# Tuning a minibinder against the toxin CcdB

The starting design is a helical minibinder of 91 residues that rests two helices, and the loop joining them, against the toxin CcdB from Pantoea.

Target sequence: MQFDVFSHKNSNPYPLLIEVQSDIIDLPGRRVMVPLVHHESFSEKVSNDLCPEIRINNETYRAVIYAIGTVPERFLTEVVGDVSHHGNEIKDALYRMIWGF

Starting design: SMDRLYELLARFDEQFDRTEARIEAGDREGARRELEKLKAIWREVLAELLKYPPSNLDPDFSEEEIEEIDRLREEKIFAFLDIISAVMQLN

A model of the two together, with the target as the first chain:
């Protein structure tokens, strides 16, 4: 479901992934994902406008919008959260990346 | 294979240079026209990049491919945003 957060046991440096694909889009066997990194592991040089801060269970992550990619569905095994309350920030960052404003 | 991506990036780089030339000439209208062409190529680049997973998530891709893709993602998004800013700041 859009804005579900998945864990991935081999995802280093990306411990978590956000599903950003709309629930009405059918992409067989794959899902469009944006990776999360722990905030403390991420470069301060990158703007929050492009890589927004995401809070999950009292931890702060950065959504690495420009690392957006498709992941085989079989690697998405455990939903560990939902970040729909960050939905507008994620959409704005995606719009900035795609359309340049 | 990354052939399609490199074809699109060559088109992007060529159009990027054309847009920069209009900026250096102080040609506000020309820079905006060339920027619109660059934006269209950028969306093709993004669509192609979307086929590649975030790091180490798909064994169908080598580590070398994923490292190169990660480098290109970062380099090109910042170049794109920087040139947009430069065009919008022309008098």

The binder's helix 2 runs from the target's C-terminal helix, at Met97 to Trp99, to a target strand at Gly69 and Thr70. The loop then covers target Tyr14, Val71 and Phe75, and helix 3 returns across target Tyr66 and Leu50 to Gly100.

All structures and binding changes here are computed, not measured, and reflect how a structure prediction model rates each interface. Every variant is made from the best binder so far, called the parent sequence, and compared with it.

## 1. The loop and position 81

What happens on changing proline 54 to serine, asparagine 56 to arginine and proline 59 to alanine in the loop, with leucine 81 to valine in helix 3?

Prediction: Computed affinity decreases sharply, and no reliable binding pose emerges. In the parent, Pro54 nestles against target Tyr14, Pro35, Gly69 and Val71, Pro59 meets target Phe75, and Leu81 meets target Leu50. Losing two rigid prolines may loosen the loop, though the four effects cannot be separated.

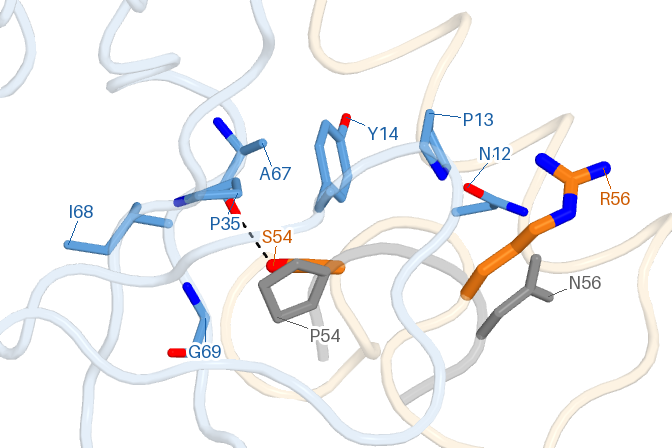
Proline 54 to serine and asparagine 56 to arginine near target Tyr14 and Pro35, with old side chains gray, new ones orange and target residues blue. Each close-up shows one of several predicted models, with close polar atoms joined by dashes; only those that persist from model to model count as bonds in the text.

## 2. Position 50

How does leucine 50 to glutamine, late in helix 2, fare on its own?

Prediction: There is a large decrease in expected affinity, and the binder's placement becomes uncertain. Binder Leu50 lies against target Ile68 and Gly69 while its backbone hydrogen-bonds to target Thr70. A polar amide probably suits this spot less well than a greasy side chain that can shelter those bonds.

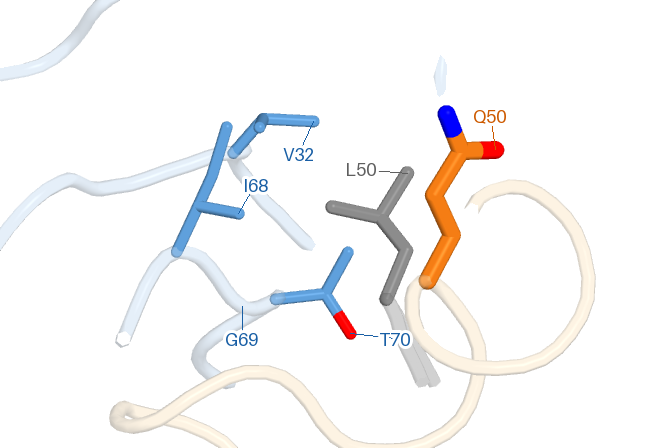
Leucine 50 to glutamine, overlaid on the parent's pose beside target Ile68, Gly69 and Thr70.

## 3. Position 66

What does isoleucine 66 to valine do in helix 3?

Prediction: Modelled affinity is essentially unchanged, and the parent sequence stays. Neither residue keeps a contact with CcdB, which likely explains why one carbon matters so little.

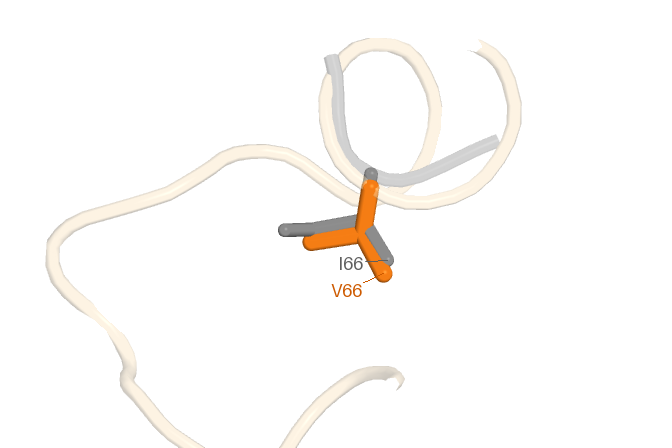
Isoleucine 66 to valine, with no target residue near enough to draw.

## 4. Helix 1 and position 88

What follows from phenylalanine 16 to tyrosine and aspartate 17 to alanine in helix 1, plus methionine 88 to arginine in helix 3?

Prediction: The predicted affinity increases, and all three mutations enter the parent sequence. Positions 16 and 17 stay off the interface. Met88 has no lasting contact either, but Arg88, a long hydrogen-bond donor, reaches the backbone of target Gly100. That bond is a plausible cause, although it is not tested alone.

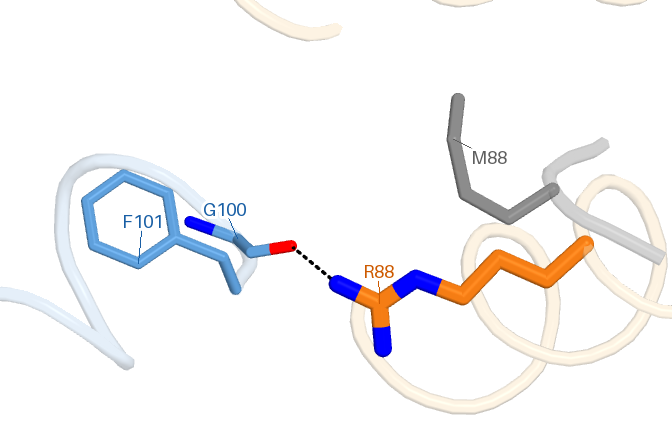
Methionine 88 to arginine beside target Gly100 and Phe101.

## 5. Positions 9, 54, 59 and 84

How does the binder respond to leucine 9 to phenylalanine in helix 1, proline 54 to isoleucine and proline 59 to glutamate in the loop, and isoleucine 84 to tyrosine in helix 3?

Prediction: Expected affinity decreases steeply, leaving no dependable pose. The prolines facing target Val71 and Phe75 are again gone, and a bulky ring replaces Ile84 beside target Gly100. A slacker loop or crowding could be responsible.

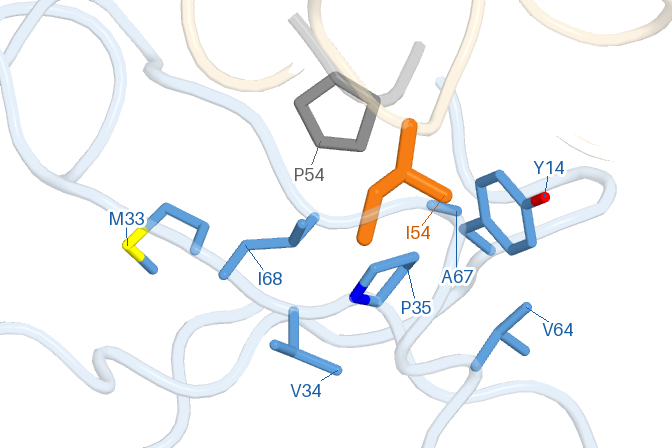
Proline 54 to isoleucine, superimposed on the parent's pose near target Tyr14, Pro35 and Ala67.

## 6. Position 80

What comes of exchanging rings in helix 3, phenylalanine 80 to histidine?

Prediction: Computed affinity decreases, so Phe80 is kept. It rests on target Gly100, whereas the smaller, more polar histidine holds no steady contact, and binder Arg88 also loses its bond to that glycine. The phenyl ring may help hold the target's tail in place.

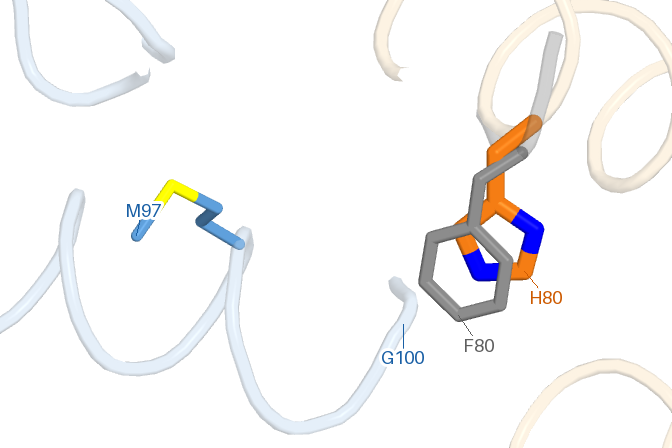
Phenylalanine 80 to histidine near target Met97 and Gly100.

## 7. Three changes of charge

What if lysine 51 to glutamate in helix 2 accompanies asparagine 56 to arginine in the loop and arginine 73 to alanine in helix 3?

Prediction: Modelled affinity decreases greatly, and the complex is poorly defined. Lys51 and Asn56 only graze CcdB, but Arg73 lies along target Tyr66 and Ala67 and hydrogen-bonds to the backbone of target Ile68. Alanine has neither the reach nor the donor group, making it the leading suspect.

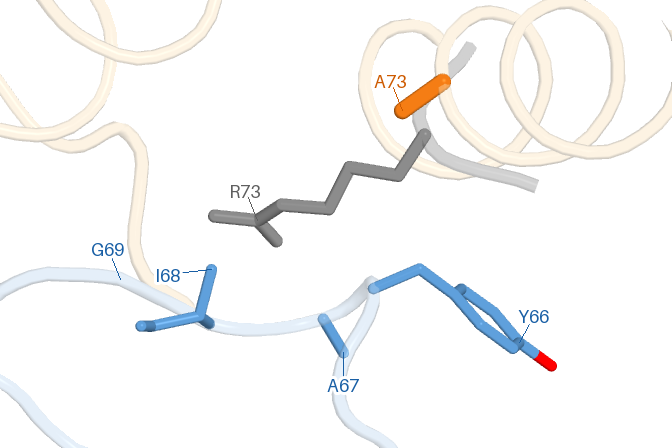
Arginine 73 to alanine, placed on the parent's pose beside target Tyr66, Ala67 and Ile68.

## 8. Position 77

Which way does isoleucine 77 to valine, in the middle of helix 3, move the design?

Prediction: Expected affinity increases, and Val77 is carried forward. Isoleucine touches target Leu50, Tyr66 and Met97, while valine keeps only Tyr66 and Met97. The contacts alone do not explain the gain; perhaps a smaller hydrophobic residue lets the helix settle more comfortably.

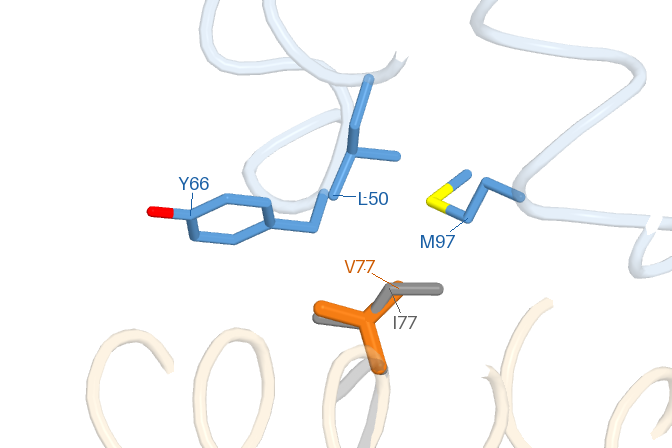
Isoleucine 77 to valine among target Leu50, Tyr66 and Met97.

## 9. Positions 50, 57, 73 and 78

What is the effect of leucine 50 to isoleucine, leucine 57 to methionine, arginine 73 to isoleucine and phenylalanine 78 to aspartate, spread from helix 2 to helix 3?

Prediction: A large decrease in computed affinity follows, with no trustworthy pose. Aspartate puts a charge where Phe78 covers the hydrophobic target residues Val46 and Leu50, and Ile73 cannot supply arginine's hydrogen bond. Either could be costly, as could reshaping the binder's two interface leucines.

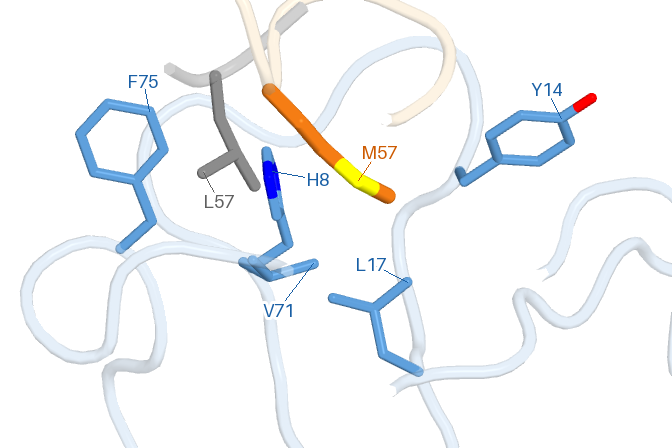
Leucine 57 to methionine near target His8, Val71 and Phe75.

## 10. Positions 39, 73 and 77

How do lysine 39 to arginine in helix 2, and arginine 73 to phenylalanine and valine 77 to alanine in helix 3, act together?

Prediction: The predicted affinity decreases strongly, and the binder cannot be placed with confidence. Lys39 merely brushes target Trp99, so the other sites seem likelier causes. A phenyl ring cannot hydrogen-bond to target Ile68, and alanine may be too short for target Tyr66 and Met97.

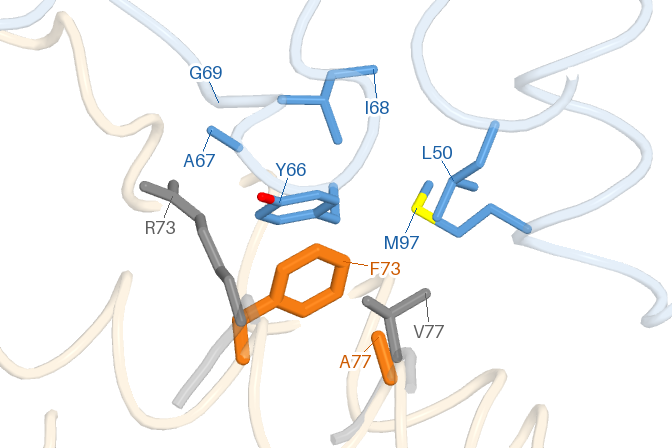
Arginine 73 to phenylalanine and valine 77 to alanine, overlaid on the parent's pose near target Tyr66, Ile68 and Met97.

## 11. Positions 55, 57 and 73

What about serine 55 to asparagine and leucine 57 to tyrosine in the loop, with arginine 73 to methionine?

Prediction: Modelled affinity decreases sharply. New contacts do form: Tyr57 hydrogen-bonds to the backbones of target Ser7 and Phe75, and binder Asn55 and Asp70 engage target Tyr14. However, Met73 retains only target Tyr66, and binder Leu50 loses its backbone pairing with target Thr70. The losses apparently outweigh the additions.

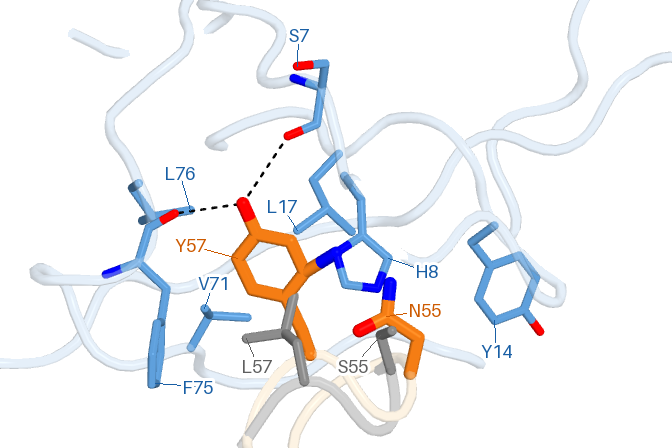
Leucine 57 to tyrosine and serine 55 to asparagine near target Ser7, His8, Tyr14 and Phe75.

## 12. Three loop residues

Where do tyrosine 52 to leucine, proline 53 to arginine and leucine 57 to tryptophan lead?

Prediction: Expected affinity decreases by a wide margin, without a convincing pose. Tyr52 and Pro53 touch CcdB only lightly around its Thr70, but may shape the loop. Tryptophan might also be too large for Leu57's place against target His8 and Val71.

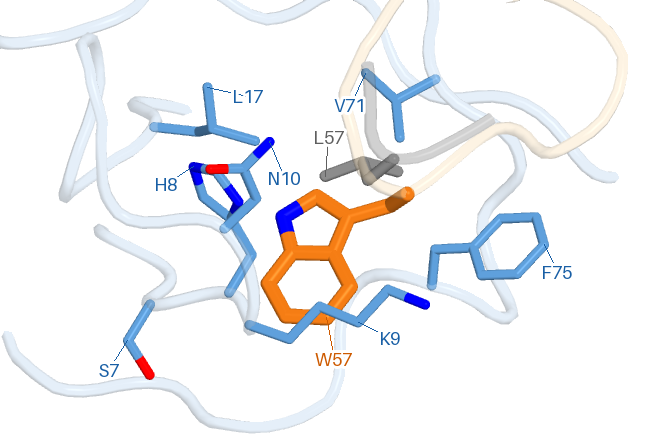
Leucine 57 to tryptophan, set on the parent's pose near target His8, Val71 and Phe75.

## 13. Positions 50, 56, 80 and 81

What results from leucine 50 to alanine and asparagine 56 to histidine, alongside phenylalanine 80 to methionine and leucine 81 to histidine in helix 3?

Prediction: Computed affinity decreases heavily, and the docking is uncertain. Hydrophobic contacts with target Ile68, Gly100 and Leu50 are all altered at once. Variants 2 and 6 already show that binder positions 50 and 80 are sensitive, so several losses may add up.

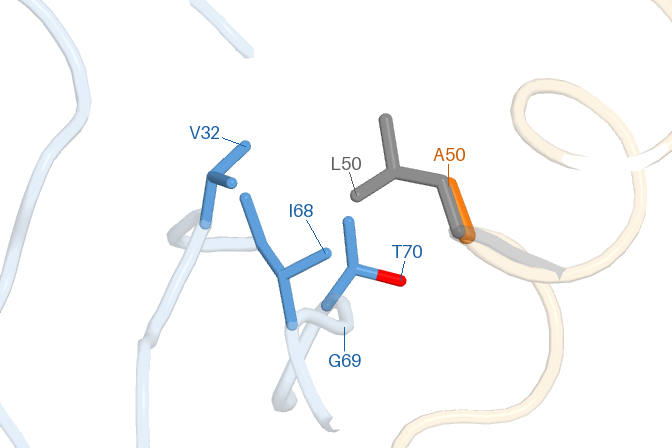
Leucine 50 to alanine, superimposed on the parent's pose beside target Ile68, Gly69 and Thr70.

## 14. Position 49

What does leucine 49 to phenylalanine do in helix 2?

Prediction: There is a decrease in modelled affinity, so Leu49 remains. Both side chains just skim target Ile68, and the contacts offer no explanation.

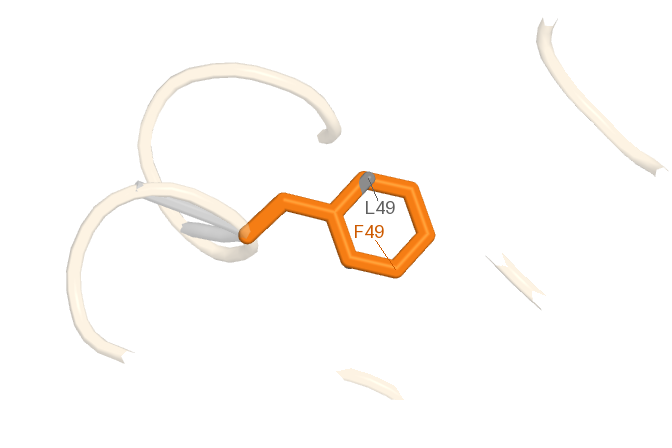
Leucine 49 to phenylalanine, with no target residue within drawing range.

## 15. Position 43 and the loop

How does arginine 43 to lysine in helix 2 combine with tyrosine 52 to valine, proline 54 to glutamine and leucine 57 to serine?

Prediction: The predicted affinity decreases steeply, and no clear pose remains. Pro54 and Leu57 both cover target Val71, a nonpolar surface that glutamine and serine probably suit poorly. Lysine may also fail to match Arg43's fit against target Ile98 and Trp99.

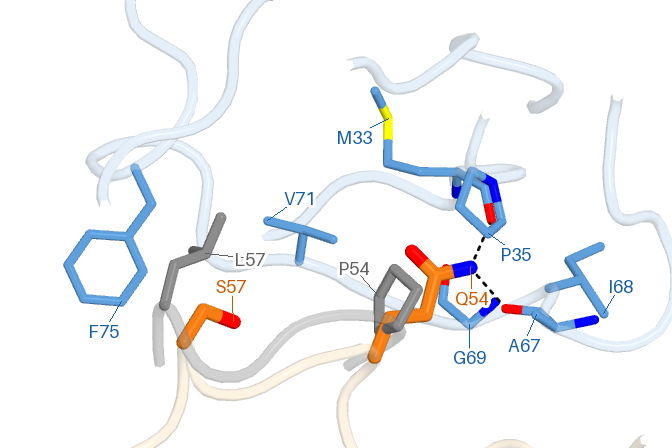
Proline 54 to glutamine and leucine 57 to serine near target Pro35, Val71 and Phe75.

## 16. Three acidic replacements

What happens with aspartate 58 to glutamate in the loop, plus arginine 73 to aspartate and glutamate 74 to aspartate in helix 3?

Prediction: Expected affinity shows a large decrease, and the binding arrangement is unresolved. In the parent, Asp58 forms a salt bridge with target Arg30, and Glu74 leans on target Tyr66. Their replacements preserve charge, whereas Asp73 reverses it and cannot donate a hydrogen bond to target Ile68, plausibly the greatest disruption.

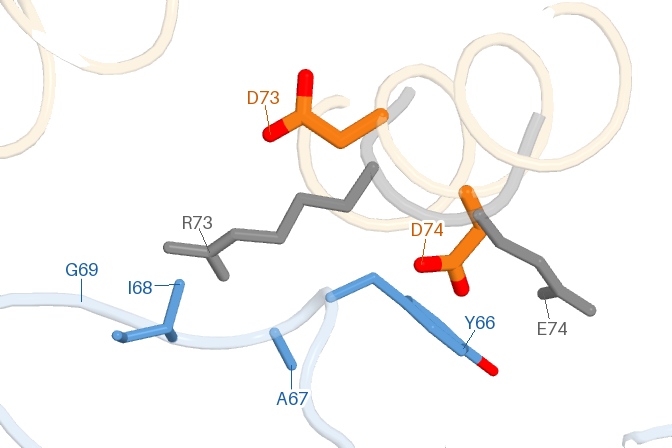
Arginine 73 to aspartate and glutamate 74 to aspartate, overlaid on the parent's pose near target Tyr66 and Ile68.

## 17. Positions 44, 56, 57 and 84

What comes of glutamate 44 to glutamine in helix 2, asparagine 56 to proline and leucine 57 to phenylalanine in the loop, and isoleucine 84 to valine in helix 3?

Prediction: Computed affinity increases, and this variant becomes the parent sequence. Phe57 keeps target His8 and Val71 and adds target Phe75, while binder Arg88 gains target Phe101. Gln44 stays off the interface, Val84 still meets target Gly100, and Pro56 only brushes target Asn10. Aromatic packing and a stiffer loop may both help, but neither is isolated.

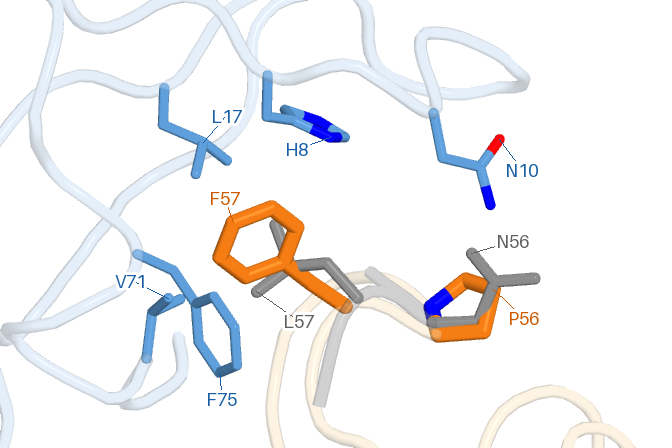
Leucine 57 to phenylalanine and asparagine 56 to proline near target His8, Asn10, Val71 and Phe75.

## 18. Positions 39, 56, 73 and 77

How does the design respond to lysine 39 to glutamine, proline 56 to tryptophan, arginine 73 to valine and valine 77 to isoleucine?

Prediction: Modelled affinity decreases, and the parent sequence stands. The pose shifts, with Trp56 lodged among target His8, Tyr14, Leu17, Pro35 and Val71, and Gln39 bonded to the backbone of target Trp99. Ile77 keeps valine's partners, but Val73 loses touch with CcdB, and binder Leu50 and Lys51 each give up a backbone bond to target Thr70. As in variant 11, new packing seems unable to repay such losses.

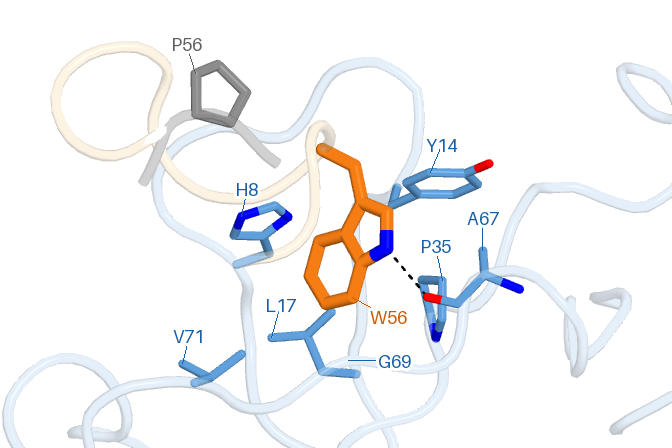
Proline 56 to tryptophan near target His8, Tyr14 and Pro35, with the parent laid onto the variant's pose.

## What CcdB wants from a binder

The best design is variant 17, with a confidently modelled interface and a large increase in predicted affinity over the start. It carries Tyr16, Ala17, Gln44, Pro56, Phe57, Val77, Val84 and Arg88.

Final design: SMDRLYELLARFDEQYARTEARIEAGDREGARRELEKLKAIWRQVLAELLKYPPSPFDPDFSEEEIEEIDRLREEKVFAFLDIVSAVRQLN

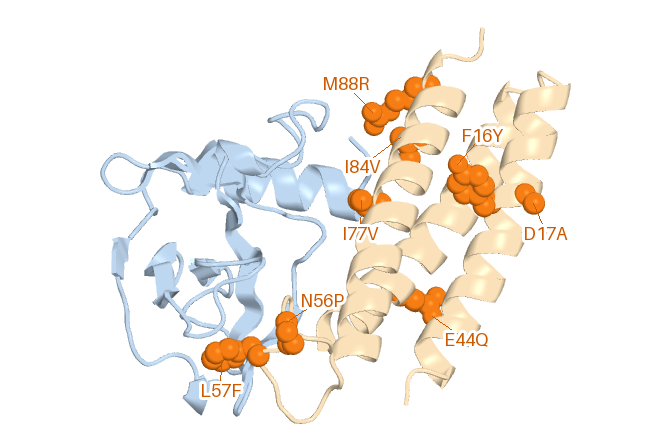
The final complex, with the target pale blue, the binder pale orange and side chains that differ from the start as orange spheres.

The predictions favor a binder that hydrogen-bonds to the target's Ile68 to Thr70 stretch, using the backbone of binder residues 50 to 52, supported by hydrophobic Leu50, and the long donor side chain of Arg73. Every variant replacing that arginine fares worse, though none changes it alone.

In the loop, they favor rigid prolines at 54 and 59, phenylalanine at 57 against target Val71 and Phe75, and aspartate at 58 opposite target Arg30. In helix 3, compact Val77 and aromatic Phe78 cover the patch around target Tyr66. Binder Trp42, Arg43 and Leu46 meet the target's last helix, while Phe80's nonpolar ring and Arg88's hydrogen bond hold its tail.

The predictions argue against polar replacements at binder positions 50 and 80 and a ring at 49. Less directly, they discourage charge at 78, removing the loop's prolines, and gaining contacts at the expense of the bonds to target Ile68 and Thr70.